Target, the flagellar protein FliS from Rhodobacterales: MNVAFARRLYRRTENATAPPVEDPHQIVLTTLSELETALRSLEDAQAHGARYPEASVSRSLTAIYILQSSLDFEQGEDIAANLFRLYEFCRQQVLRAFRGDHDAELGQARTTIGEIASAWREIGPQVRAGGE

Starting binder, an 84-residue minibinder: MRRILRRYKSELEDFLEILEDNGDDEDLIIIIKQVLEFIDVQLEIYDEEDDEDDDDEFGEDDEFFRIFFEYMEDFLEFLRRRLA

Folding the sequences together gives this model.
Amino acid sequence: MNVAFARRLYRRTENATAPPVEDPHQIVLTTLSELETALRSLEDAQAHGARYPEASVSRSLTAIYILQSSLDFEQGEDIAANLFRLYEFCRQQVLRAFRGDHDAELGQARTTIGEIASAWREIGPQVRAGGE
Amino acid sequence: MRRILRRYKSELEDFLEILEDNGDDEDLIIIIKQVLEFIDVQLEIYDEEDDEDDDDEFGEDDEFFRIFFEYMEDFLEFLRRRLA
């Protein structure tokens, strides 16, 4: 794993008037973490028969937008397409929840995002730390 | 937030009309429609709260929304250049 792979999968914002200050890998990891947290809140509400928190719906959709919008299909090809489909599944479940569907698959969505986040965390910029 | 989202919605609708009249860029049309659906949901959420002209509580102090606004502005600039 290396930073070059991460840069090929997600492109960085280049229109900011200030210099970019965040590592693109960290932006994706933060966004995945926020999405997992928001999905957990929706899942918890579902389990308790409570109203879905609208703030968590808003944050989930925002995170998914960032993740889908940043995919680089030219460099990532099959991997980007698979991630797009996984994010789209999550988006559909959040929309079902927003519309009052108590059978939305929020647990599966959260689990999927958690797995992606774990894989992304392992890909991060790393110093080889073996027995050196 | 509401004022910015309504501006984004208006610009995206204009671009969508142009793209649909040209009859190409099917993938881009799909993306714009998904973004419009996202904006409509956000507007529904904020329309049910007290009307506020102050979007600073959500946009300026939240790093997560800062990233979203940056990505949205990049997307609109891409559309302006592509459809210029």

The site is a largely helical face of FliS. The binder's helix 2 lies against target S58, L61, T62 and F98, and its helix 4 against target T62, Y65 and I66. All complexes here are modeled, so every outcome is a prediction rather than a measurement. Each variant alters the incumbent, the best binder so far, and its changes are kept only if it does better.

What does Q34M/Y71V do to binding?

Prediction: It weakens binding, and the complex cannot be modeled reliably. Binder Q34, on helix 2, only grazes target E88 and R91, whereas binder Y71, on helix 4, rests against target T13 and I66. Valine may be too short to replace that ring, though either change could be responsible.

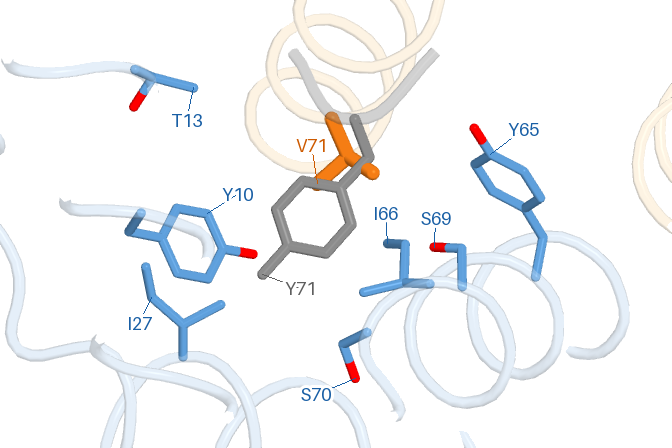
Y71V near target T13, Y65 and I66, with the old side chain gray, the new one orange and target residues blue. Only one of the repeated predictions is pictured each time, with dashes for its possible hydrogen bonds; the text counts only contacts that most of the models share.

Compared with the incumbent, does F65Y/D74N improve binding?

Prediction: Yes, binding improves, and this variant becomes the incumbent. Both changes lie on helix 4. Binder Y65 keeps the phenylalanine's contact with target T62, adds R59, and hydrogen-bonds to S58, as its new hydroxyl allows. Binder N74 bonds to the backbone of target A16 and meets P19, where aspartate made only glancing contacts. The pose shifts, giving binder Y71 a hydrogen bond to target S70 but breaking the salt bridge from binder R66 to target E22.

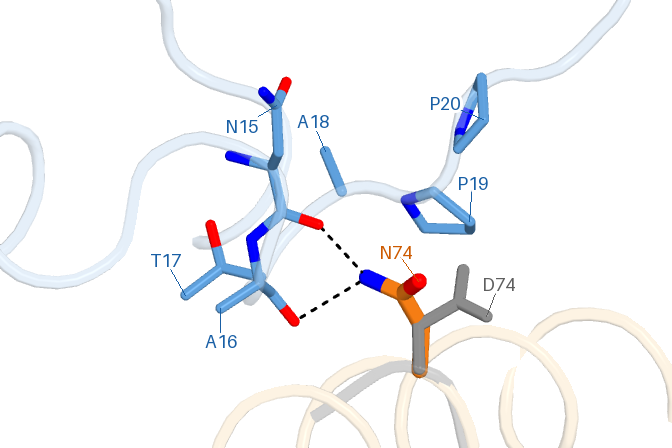
D74N near target A16 and P19, with the old binder overlaid on the new pose.

Could I31E/N74I give the binder a tighter hold?

Prediction: No, a far looser hold, with no dependable pose. Binder I31, on helix 2, touches target L9, a greasy neighbor for a charged glutamate. Isoleucine at binder 74 cannot form the side-chain hydrogen bond to target A16. Either could contribute.

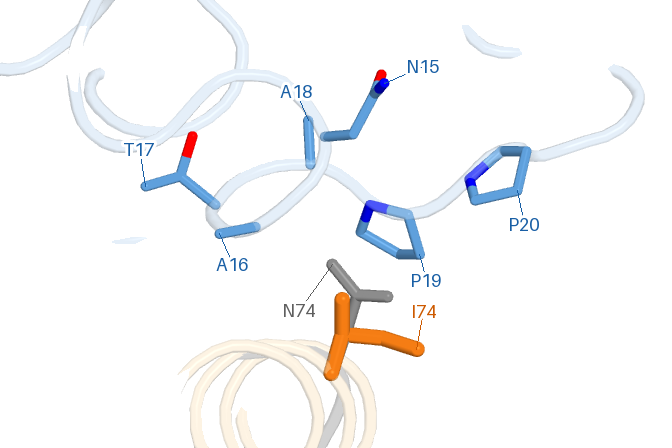
N74I near target A16 and P19, overlaid on the earlier pose.

If Y71T/N74V were the only difference from the incumbent, would binding remain the same?

Prediction: No, it would fall sharply, leaving the pose uncertain. Binder Y71 now spans target A18, P19, I66 and S69 while bonding to S70. Threonine probably lacks that reach, and valine lacks the amide that binder N74 offers target A16.

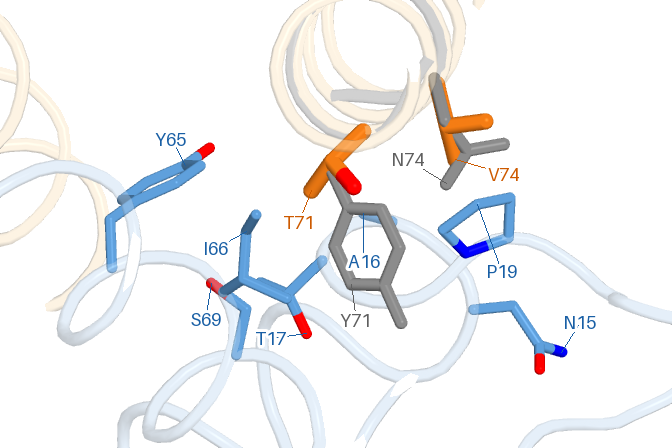
Y71T/N74V near target A16, P19 and I66, overlaid on the earlier pose.

What does E44Y/Y65A do to binding?

Prediction: It weakens binding. Binder position 44, on helix 2, touches target F98 as either glutamate or tyrosine. Alanine at binder 65 loses the bond to target S58 and the contacts with R59 and T62, making it the likelier cause.

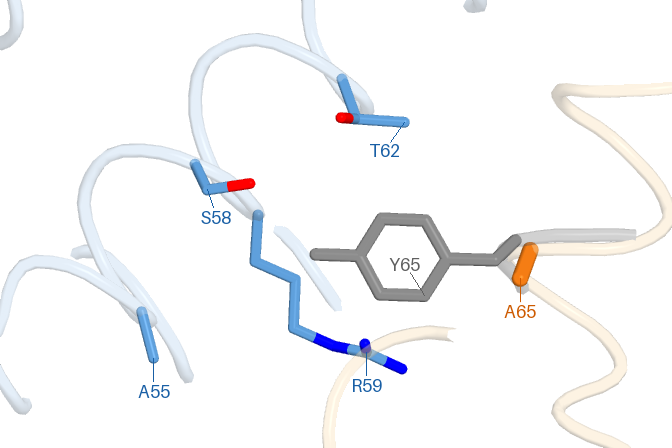
Y65A near target S58, R59 and T62.

Does E37L/E48P bind better than the incumbent?

Prediction: No, binding declines. Binder 37, on helix 2, only brushes target R91 before and after, while proline moves the binder's loop position 48 out of a like-charge encounter with target E54. These contacts do not explain the decline.

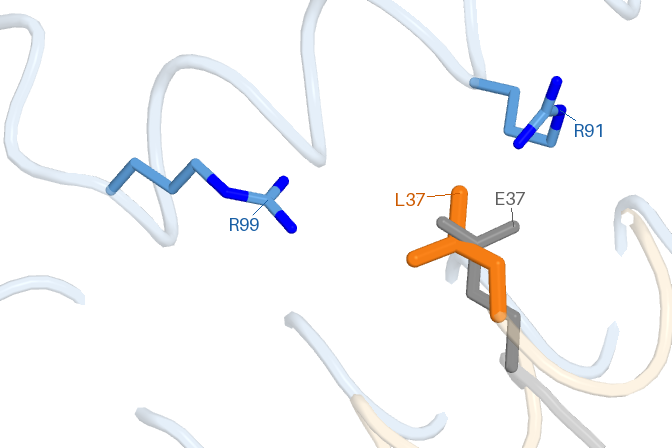
E37L near target R91 and R99.

Could L28H/V41S tighten the binder's hold?

Prediction: No, the hold is much looser, and no credible pose emerges. On helix 2, binder L28 has no lasting target contact, but binder V41 nestles against target L61 and F98. A small polar serine probably suits that hydrophobic patch poorly, though histidine could also disturb the binder itself.

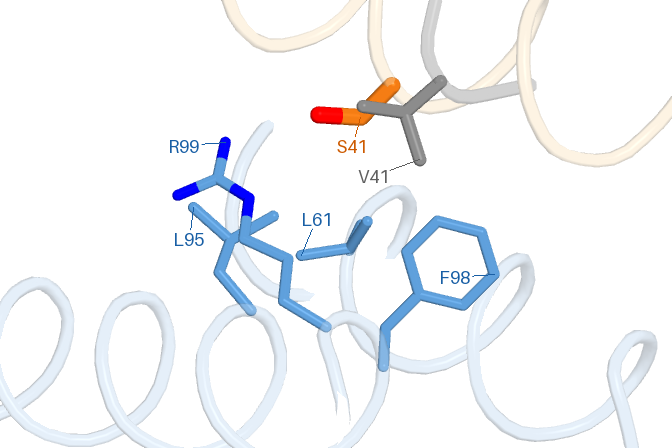
V41S near target L61, L95 and F98.

With Y71I/M72L as the only difference, would binding stay the same?

Prediction: No, it would decrease. Binder I71 touches target P19, Y65 and I66 but loses the hydrogen bond to S70. Next along helix 4, leucine scarcely reaches target Y65, which the longer methionine lay against. Both losses may matter.

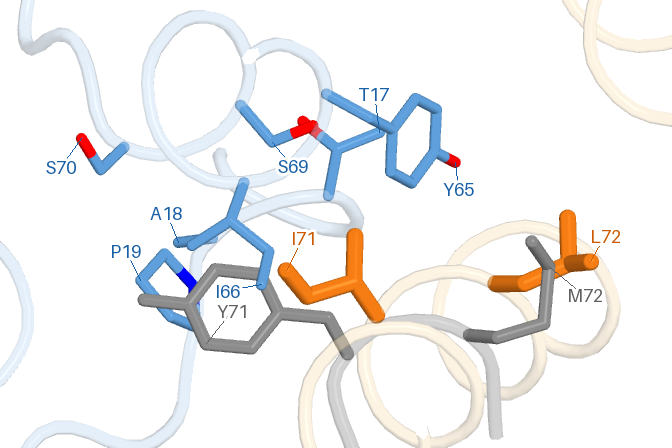
Y71I/M72L near target P19, Y65, I66 and S70.

What does Q42L/N74I do to binding?

Prediction: It weakens binding greatly, and the model gives no trustworthy pose. Binder Q42, on helix 2, hydrogen-bonds to target S58, including its backbone, and to T62. Binder N74 bonds to target A16. Neither replacement side chain can make such bonds, a plausible reason for the drop.

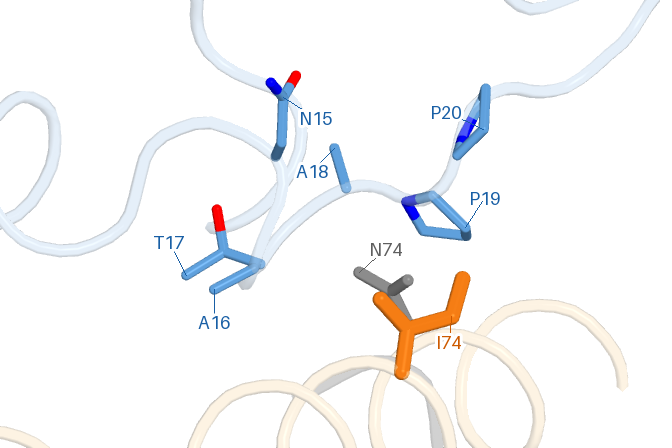
N74I near target A16 and P19, overlaid on the earlier pose.

Set against the incumbent, does Y71E/F75L improve binding?

Prediction: No, binding declines. In a shifted pose, binder E71 touches only target Y65, giving up tyrosine's broad contact and its bond to S70. Binder 75, on helix 4, is marginal either way. A new salt bridge from binder E44 to target R99 apparently fails to compensate.

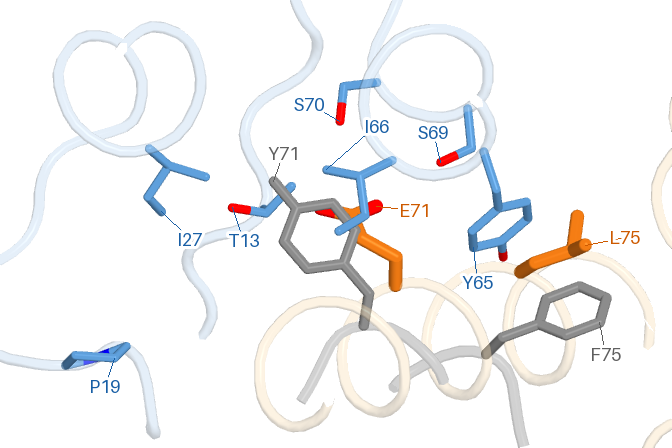
Y71E/F75L near target P19, Y65 and S70.

Could F64D/I67E give a tighter hold on the target?

Prediction: No, a far looser one, without a reliable pose. On helix 4, binder F64 sits among target T31, E34, R59, T62, A63 and I66, and binder I67 also meets target I66. Carboxylates here would probably be costly to bury, with aspartate also close to acidic target E34.

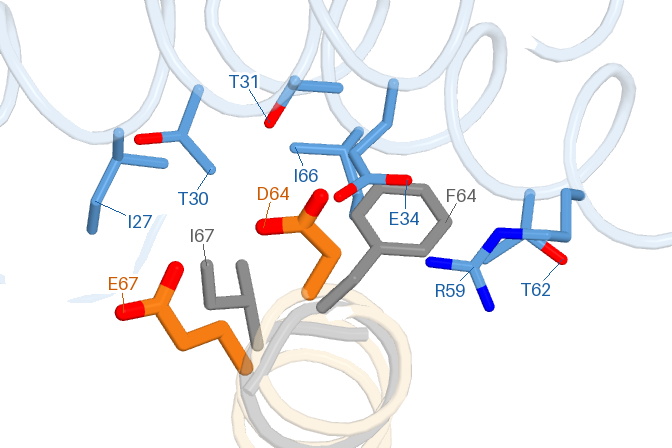
F64D/I67E near target E34, T62 and I66, overlaid on the earlier pose.

If only F68W/Y71R were changed, would binding remain the same?

Prediction: No, it would decrease. Tryptophan at binder 68, on helix 4, keeps target T62 and Y65 and adds I66. Binder R71 hydrogen-bonds to target S69, S70 and the I66 backbone but loses the ring's packing. The pose shifts, bringing binder F75 against target L9. The bonds may not replace the ring, or tryptophan may be too bulky.

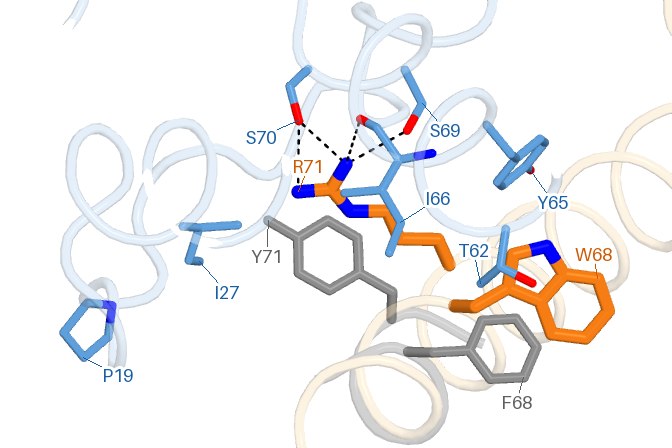
F68W/Y71R near target T62, Y65, I66 and S70.

What does E44H/Y71H do to binding?

Prediction: It weakens binding. Binder 44 still touches target F98. As the pose moves, binder H71 retains just a hydrogen bond to target S69, suggesting that this smaller, more polar ring cannot cover the surface tyrosine does.

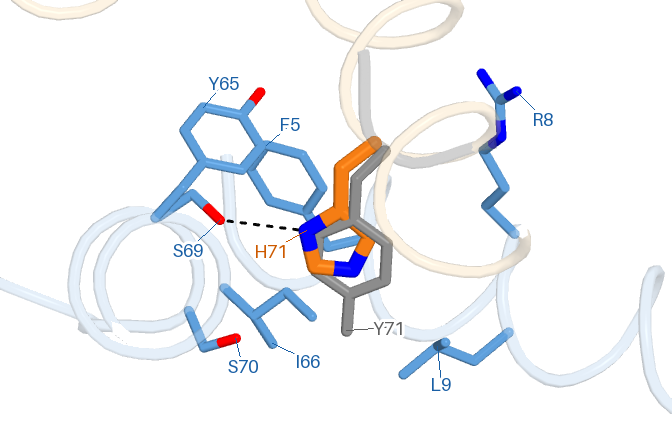
Y71H near target I66, S69 and S70, with the old binder overlaid on the new pose.

Does F64L/F68L improve on the incumbent's binding?

Prediction: Yes, binding improves, and both changes carry forward. Binder L64 keeps the same target neighbors, including E34, R59 and T62, and binder L68 still meets target T62 and Y65. The contacts do not explain the gain, though leucines may fit more easily than rigid rings.

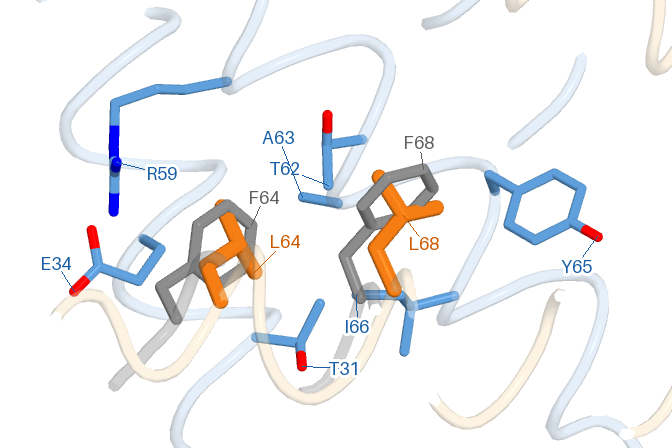
F64L/F68L near target E34, R59, T62 and Y65.

Could D25N/I31Q give the binder a firmer hold?

Prediction: No, the hold stays similar, so the incumbent stands. The binder's loop residue 25 loses a faint contact with target R12. Binder Q31 keeps target L9 and adds a hydrogen bond to T13. Elsewhere, binder F78 meets target T17, while binder E37 loses a salt bridge to target R99. Gains and losses may cancel.

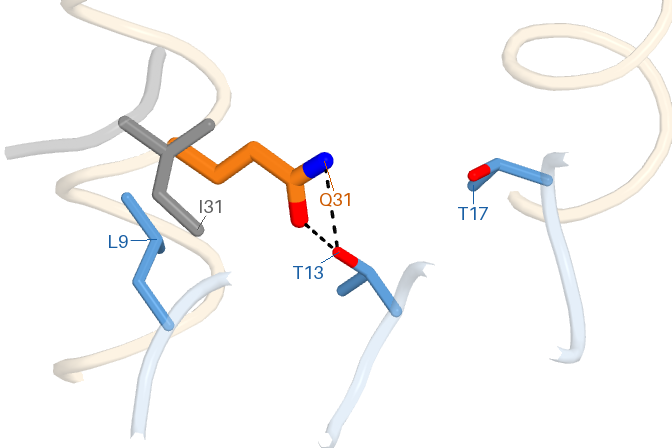
I31Q near target L9, T13 and T17.

Were D25Y/L64I the only difference, would binding be unchanged?

Prediction: No, it would drop steeply, with the pose unresolved. Binder D25 only skims target R12, whereas binder L64 is enclosed by target residues including T31, R59 and T62. Isoleucine branches nearer the backbone than leucine or phenylalanine and may fit poorly, but the added tyrosine cannot be ruled out.

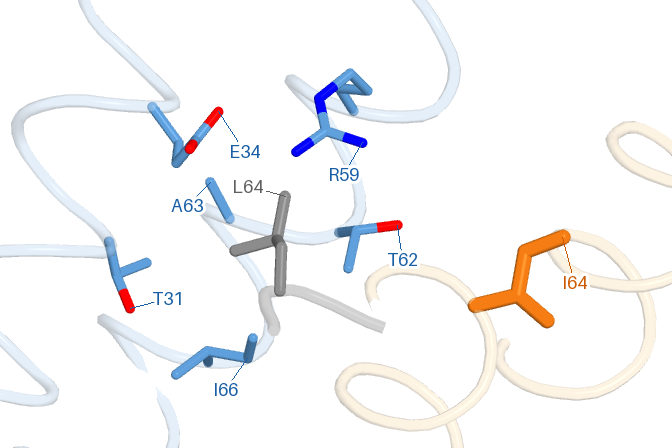
L64I near target T31, R59 and T62, overlaid on the earlier pose.

What does V35A/V41I do to binding?

Prediction: It strengthens binding, giving a new incumbent. On helix 2, binder A35 still touches target Y65, while binder 41 trades target L61 and F98 for L95. The pose shifts, and contacts lapse between binder D27, E37 and L64 and target F5, R99 and I66, respectively. Shrinking one side chain and enlarging another may seat the helix better, but neither change is tested alone.

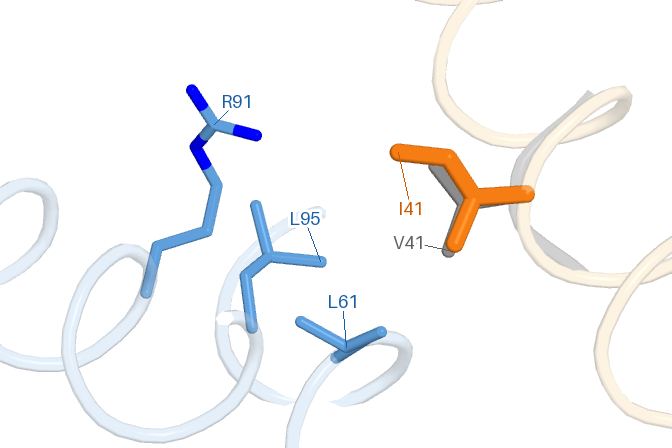
V41I near target L61, R91 and L95, with the old binder overlaid on the new pose.

Compared with the incumbent, does L68F/N74L improve binding?

Prediction: No, binding declines. Phenylalanine at binder 68 keeps target T62 and Y65 but loses I66. Binder N74, by now only brushing target N15 and A16, becomes a leucine against T13. The result fits a preference for leucine at 68, asparagine at 74, or both.

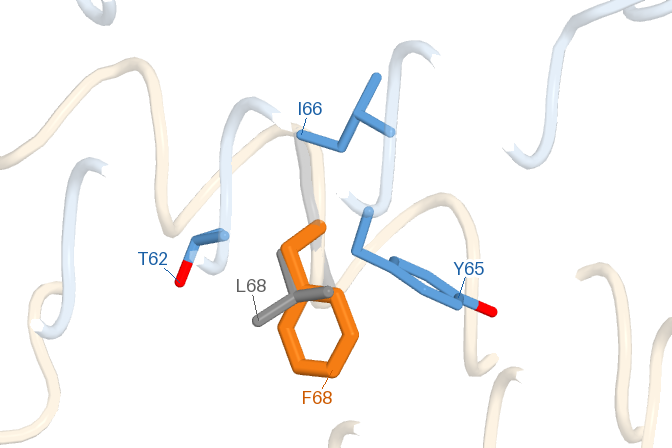
L68F near target T62, Y65 and I66.

The best design combines F65Y/D74N, F64L/F68L and V35A/V41I, and its predicted binding is far better than the starting binder's, with a confidently modeled interface.

Final binder: MRRILRRYKSELEDFLEILEDNGDDEDLIIIIKQALEFIDIQLEIYDEEDDEDDDDEFGEDDELYRILFEYMENFLEFLRRRLA

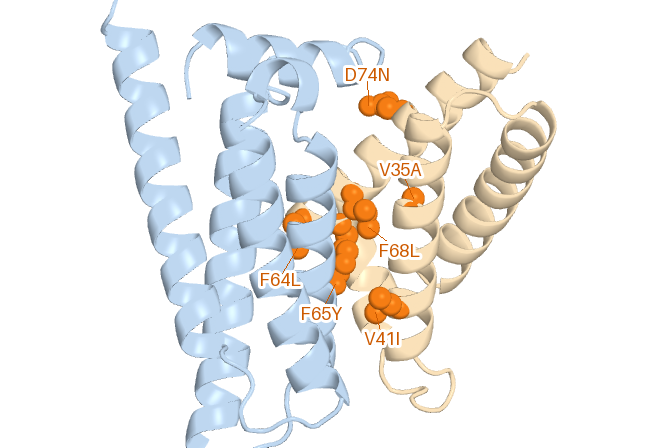
The final complex, with the target pale blue, the binder pale orange and the changed side chains as orange spheres.

For this target, the predictions favor a hydrophobic center with well-placed hydrogen bonds, although paired changes leave individual contributions uncertain. On helix 4, they favor leucines at binder 64 and 68, around target T62, with I67 against target I27 and I66 and M72 against target Y65. On helix 2, they favor a small residue at binder 35 with isoleucine at 41, facing target Y65 and L95, while binder F38 and I45 cover target L61 and F98. Binder Q42, Y46 and Y65 all hydrogen-bond to target S58, and binder D62 pairs with target R59.

The predictions also favor keeping tyrosine at binder 71, since every variant replacing it fares worse, and asparagine at 74, although its hydrogen bond does not persist. They argue against acids at binder 64 and 67, isoleucine at 64, serine at 41, alanine at 65, large rings at 68, and hydrophobic replacements at 42 or 74.